Researcher: The target is a DUF5069 domain-containing protein from Nitrospirota: MKLRRPQEELAGCSWLARIVDKVWASQQSDFPLLYRLSLGSPIGIDGFFLRHFKMTFRHFREAVLETRNDENLAQWFLSQPGVNAATITKWNKDGPKLGTSGYPGSMLLHIMKWFVYPKALKQPVNSLFEIIEQDEAP

The starting minibinder is: QLKSALKKAIEEFEKLQKKFTDLFDKIIELKLKNKNSKKEKLKLKRLELILEKMEKELFYAMIPVLKVLKKLEEEEEEEEKKKKKKKK

A model of the two together, with the target as the first chain:
Amino acid sequence: MKLRRPQEELAGCSWLARIVDKVWASQQSDFPLLYRLSLGSPIGIDGFFLRHFKMTFRHFREAVLETRNDENLAQWFLSQPGVNAATITKWNKDGPKLGTSGYPGSMLLHIMKWFVYPKALKQPVNSLFEIIEQDEAP
Amino acid sequence: QLKSALKKAIEEFEKLQKKFTDLFDKIIELKLKNKNSKKEKLKLKRLELILEKMEKELFYAMIPVLKVLKKLEEEEEEEEKKKKKKKK
């Protein structure tokens, strides 16, 4: 099962394509446990994303399933009260920095390095986006 | 054994995650109403402090899940090494 990369944009917004893919993947019987635990999780990137845009996971998940495709979801996303050019620009700047010094997520990055992505212990990986990209690189 | 321990660890994590997400959803709904009197702003700050404490509890509940998963992954790697040695 492959999700779009963290940096891949939907509606001009990084991470959105990936969280959409996780919602669809959650409809499959072979949904991986780590994706299940991370989906909409308040202590993961999904949670930071949803808090930033002032969305609940329940409303987001419903929107993904009801809109059924990227084009309709993008229209829904751009219509949300917490979503505008400024909040998208800020997310695209700050989101990729989650886990780095001065940004939220450093505890999660440490846990992920030690328990989930041990290959990252040997590399200078400093953000949550980077650890996912490194683990999923071909 | 490891699979039973994993099931129990996941159940505890998901129980705490539900409590957290219910509170988080409530906080978001309050923020979106734009009816934030001085009394409601104080309530919102109080709820956010509770959420911060729950976040730490949730991280701690995740550790047992990841420890058991790491052990299961190590067992699978050792079995694959044994199969490769037999083929050589």

Modeller: All structures and binding outcomes here come from computed models of the complex, not from measurements.

Researcher: The first candidate is L6V, at a binder leucine in helix 1 that only grazes target L33. What happens?

Modeller: Predicted affinity decreases, so L6 stays. Valine makes no steady target contact, probably because it is too short to reach.

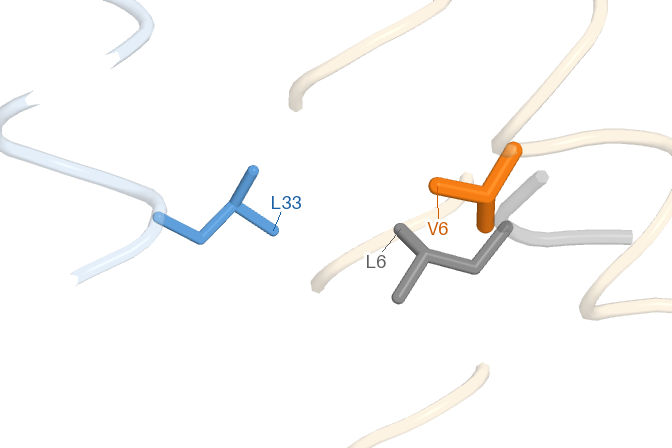
L6V beside target L33, with the old side chain gray, the new one orange and target residues blue. Each close-up shows one of several predicted models, with close polar atoms joined by dashes; a bond that most other predictions lack is treated as absent in the text.

Researcher: And E55A, in helix 2, where the glutamate brushes target I43?

Modeller: Predicted binding is about the same, and E55 remains. Alanine brushes target I43 too, suggesting the charge adds little.

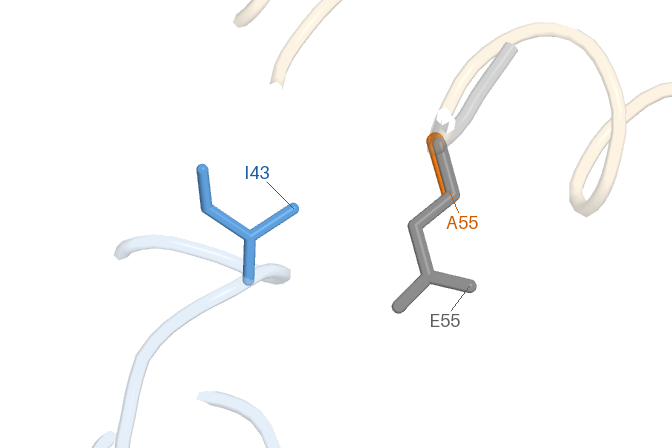
E55A with target I43.

Researcher: Binder K70 lightly touches target W114 and F115. What does K70E do?

Modeller: It underperforms in silico and is dropped. Glutamate retains only the faint touch on target F115. Charge reversal may matter, but such light contacts hardly explain the result.

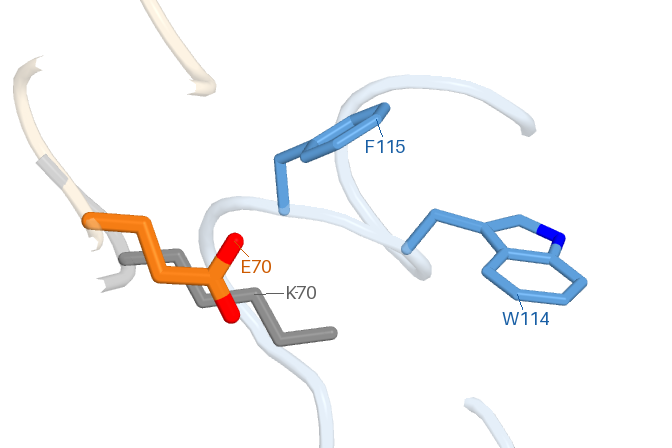
K70E near target W114 and F115.

Researcher: What about F20E, replacing a helix 1 ring that rests on target P42?

Modeller: That is a predicted gain, and it becomes the baseline. Glutamate still rests on target P42. Binder F24, I28 and E55 now pack against target L50, M55 and I43 respectively, while binder F13 leaves target I43 and binder Q17 leaves target P42. A flexible chain in place of the ring may let the helices settle differently.

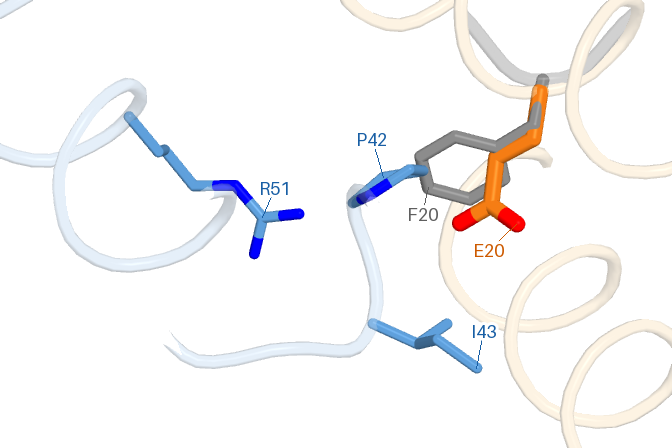
F20E among target P42, I43 and R51.

Researcher: Next, I28W with M62I. Binder I28 lies against target K54, M55 and T56, and binder M62 against target I43.

Modeller: The pair is predicted to bind worse, so neither is kept. Tryptophan misses target M55, I62 only skims target L37 and I43, and other contacts rearrange. Bulk at 28 or branching at 62 could be responsible.

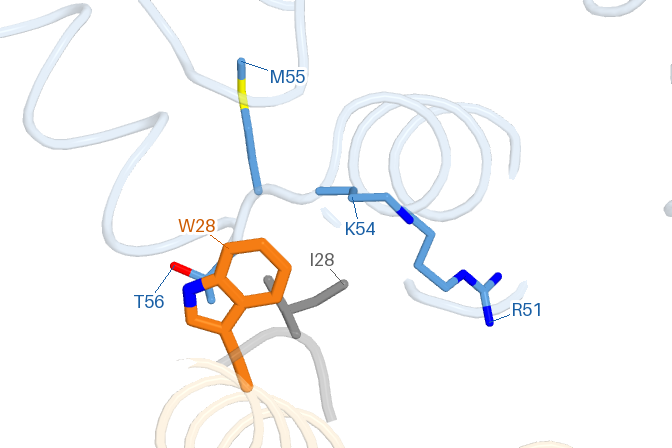
I28W with target R51, K54, M55 and T56.

Researcher: How does K67Q fare? This helix 2 lysine leans on target F115.

Modeller: Predicted affinity is essentially unchanged, and K67 stays. Glutamate leans on the same ring, although binder I63 loses its contact there. The positive charge seems dispensable.

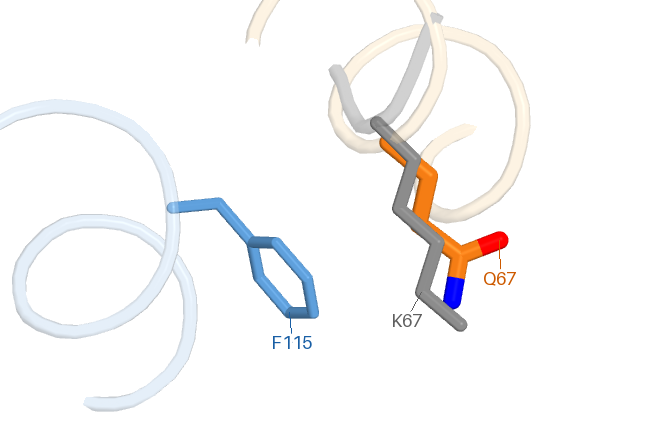
K67Q beside target F115.

Researcher: Now E14Q with E20F. Binder E14 forms a salt bridge with target R36 and contacts target L37, while binder E20 sits on target P42.

Modeller: The predicted loss is large, and both are discarded. Q14 has no salt bridge and scarcely reaches target L37. F20 still meets target P42, but the packing gained with E20 disappears. The reversion probably costs something, given the earlier result, and the missing bridge may add to it.

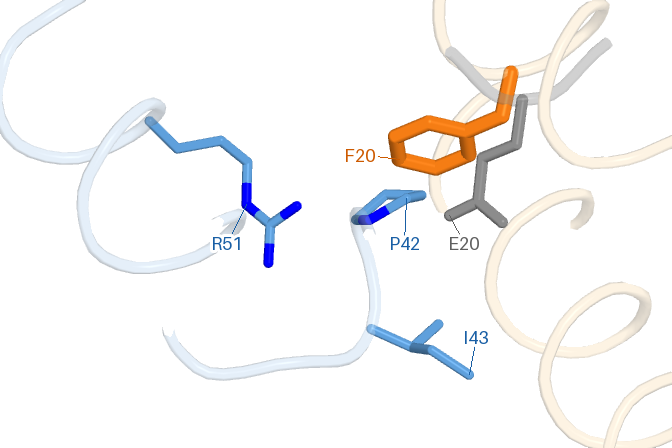
E20F among target P42, I43 and R51.

Researcher: Binder L32, further along helix 1, packs against target K54 and P81. What follows from L32Q?

Modeller: It is expected to reduce affinity, so leucine stays. Glutamine has no stable partner, and binder I28 loses target K54 and M55. Leucine's nonpolar surface may help seat this end of the helix on the target's loops.

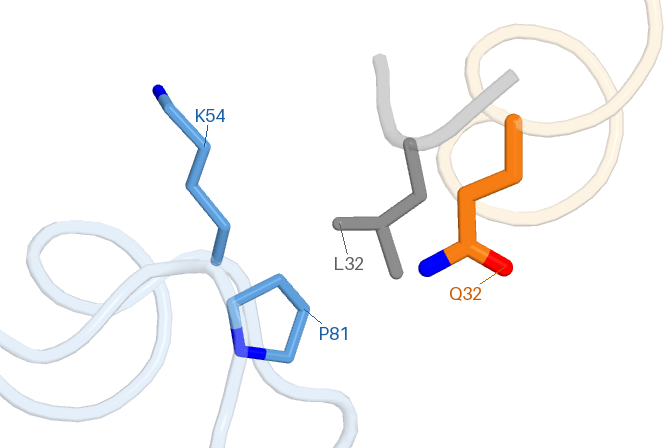
L32Q with target K54 and P81.

Researcher: And Q17K? The binder's glutamine packs against target S41 and hydrogen-bonds to it.

Modeller: Predicted affinity increases, and K17 joins the baseline. Lysine still lies along target S41, but now hydrogen-bonds to the backbone of target R36, L37 and L39. Carbonyls exposed where a helix ends suit an ammonium group, which likely explains the gain. Binder F24 also picks up target P42 and G47, and binder D25 bonds to the backbone of target F57.

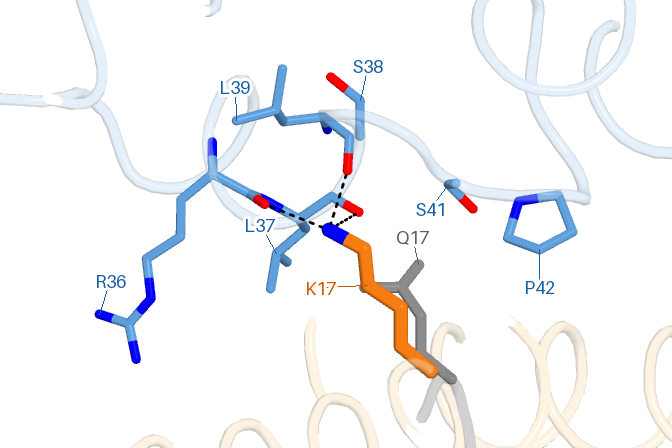
Q17K with target R36, L37, S38, L39, S41 and P42.

Researcher: What about T21F with L32M? Binder T21 grazes target G40 and P42, and binder L32 contacts target K54 and P81.

Modeller: The candidate ties with the baseline in silico and is not adopted. F21 settles on target G40 and F57, and binder E20 gains a salt bridge to target R51. However, M32 makes no lasting contact, and binder F24 trades target P42, G47 and L50 for T56. Gains and losses may cancel.

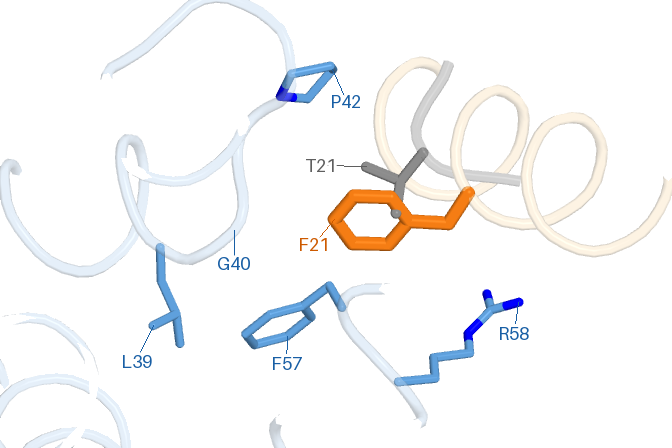
T21F near target G40, P42 and F57.

Researcher: Then L32R with L58V? Binder L32 has those same partners, and binder L58, in helix 2, touches target I43.

Modeller: Together they bring a predicted loss, so both leucines remain. R32 swaps the packing for a hydrogen bond to the backbone of target K54. V58 still touches target I43, but binder M62 loses target I111, and binder F24 loses target P42 and G47. Poorer packing is a plausible cause, though neither substitution can be singled out.

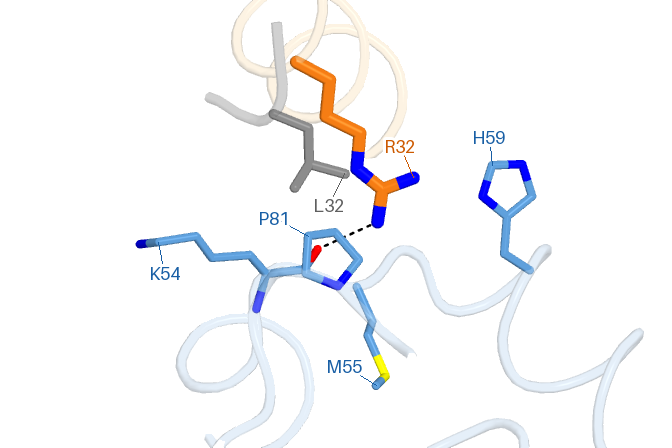
L32R with target K54, M55, H59 and P81.

Researcher: How about I10V with E20M? Binder I10 rests on target L33, and binder E20 on target P42.

Modeller: This candidate outperforms the baseline in silico, and both substitutions carry forward. V10 keeps target L33, while M20 spans target P42 and I43. Binder L6, L58 and L69 gain packing on target L33, P42 and L34 respectively. Flexible, nonpolar methionine plausibly suits that loop, but its share cannot be separated from valine's.

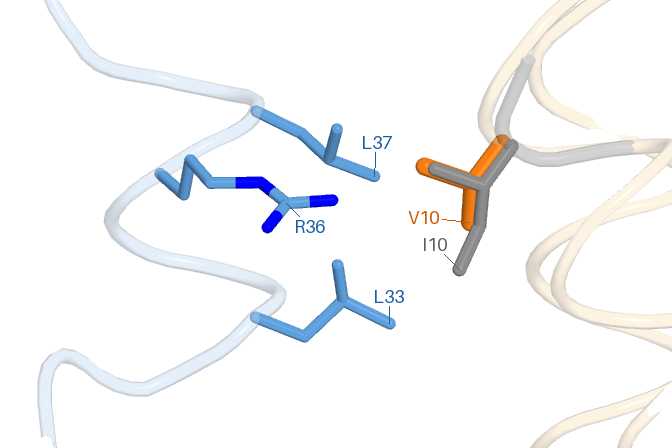
I10V beside target L33, R36 and L37.

Researcher: K88L changes the binder's terminal residue, which has no steady target contact. Any effect?

Modeller: Predicted binding holds level, and K88 stays. Leucine finds no partner either, presumably being too far from the interface.

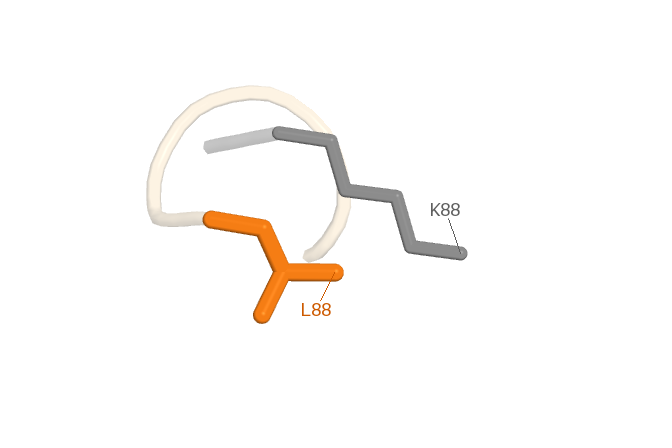
K88L, with no target residue close enough to draw.

Researcher: Binder E55 packs against target I43 in this baseline. What does E55T do?

Modeller: It makes little difference to predicted affinity and is not kept. Threonine preserves the contact, though binder L58 loses target P42. As with alanine, the position appears tolerant.

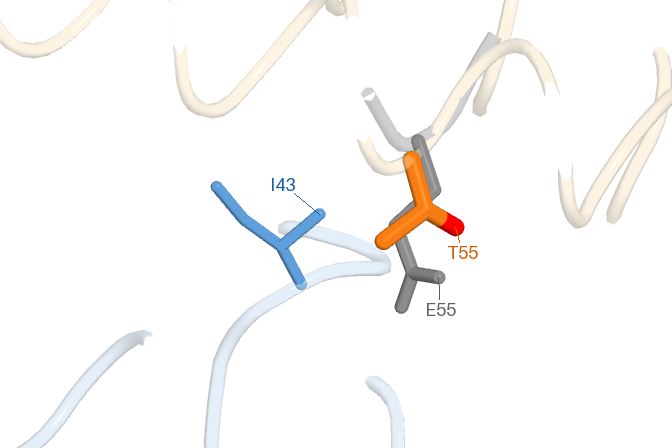
E55T with target I43.

Researcher: Next, D25F with E29S. Binder D25 contacts target T56 and hydrogen-bonds to the backbone of target F57, while binder E29 skims target T56.

Modeller: Predicted affinity decreases sharply, and the baseline stands. F25 still touches target T56, but its ring cannot make the hydrogen bond, and S29 has no steady contact. Removing both acidic groups near target R58 may also hurt, but the individual effects are unresolved.

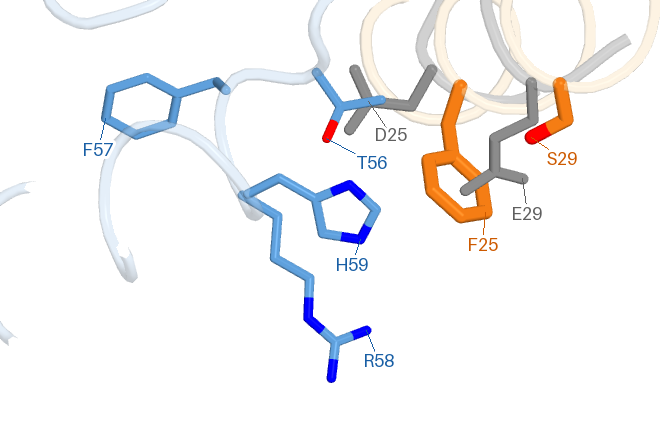
D25F and E29S with target T56, F57, R58 and H59.

Researcher: And F24K, where the binder's ring lies against target L50 and R51?

Modeller: It is predicted to bind worse, so F24 stays. Lysine contacts target P42 instead, and binder E55 loses target I43. A slender, charged chain probably cannot cover the surface that the ring does.

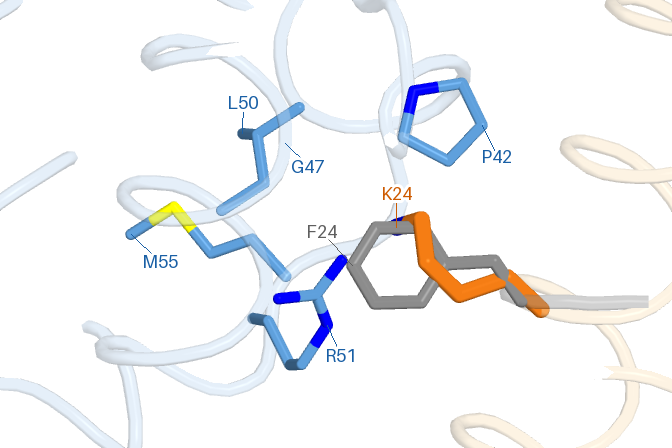
F24K among target P42, G47, L50, R51 and M55.

Researcher: What of K43E, at a binder helix 2 lysine with no stable target contact?

Modeller: Expected affinity hardly moves, and K43 is retained. Glutamate makes no stable contact either. Binder D25 loses its bond to target F57, hinting that this bond alone does not explain the large predicted loss with D25F and E29S.

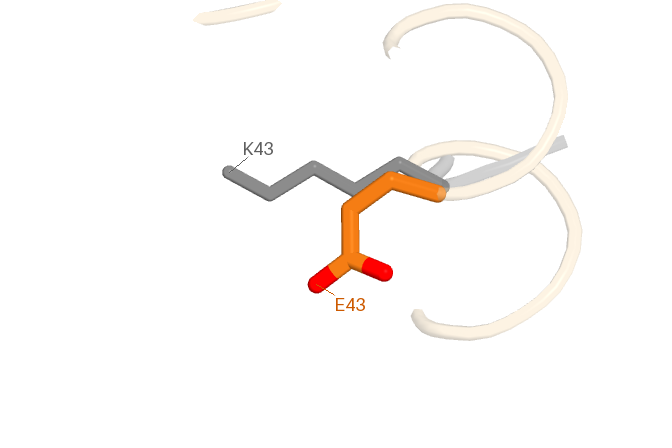
K43E, with no target residue near enough to show.

Researcher: Which design is best overall?

Modeller: The one carrying I10V, Q17K and F20M, the last reached by way of glutamate. It is predicted to bind far better than the start, with a confidently modelled interface: QLKSALKKAVEEFEKLKKKMTDLFDKIIELKLKNKNSKKEKLKLKRLELILEKMEKELFYAMIPVLKVLKKLEEEEEEEEKKKKKKKK

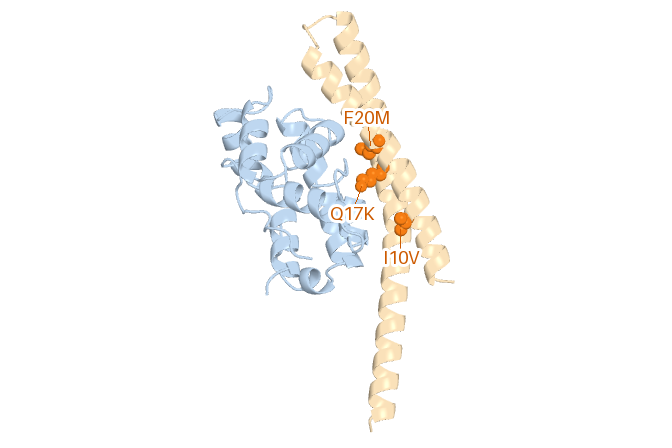
The final complex, with the target pale blue, the binder pale orange and side chains that differ from the start as orange spheres.

Researcher: So what does this target want from a binder?

Modeller: The predictions favor a largely nonpolar face with a few well-placed charges. Binder L6, V10, F13 and L69 cover the patch formed by target L33, L34 and L37. Binder M20, L58 and F59 gather around target P42 and I43, with a flexible chain apparently preferred over a ring at 20. An aromatic at 24 and aliphatic residues at 28 and 32 follow the target from L50 to T56. Binder F59, M62 and L66 cover the target helix from M107 to V116, although their individual importance is untested.

Among polar contacts, the predictions most clearly favor lysine at 17, facing the target's backbone carbonyls. They also support glutamate at 14 for target R36 and aspartate at 25 beside target T56 and F57, though that evidence comes from paired substitutions.

They disfavor valine at binder position 6, lysine at 24, polar residues at 32 and glutamate at 70, as well as tryptophan at 28 combined with isoleucine at 62. Binder positions 43, 55, 67 and 88 tolerate the substitutions tried, with no predicted gain.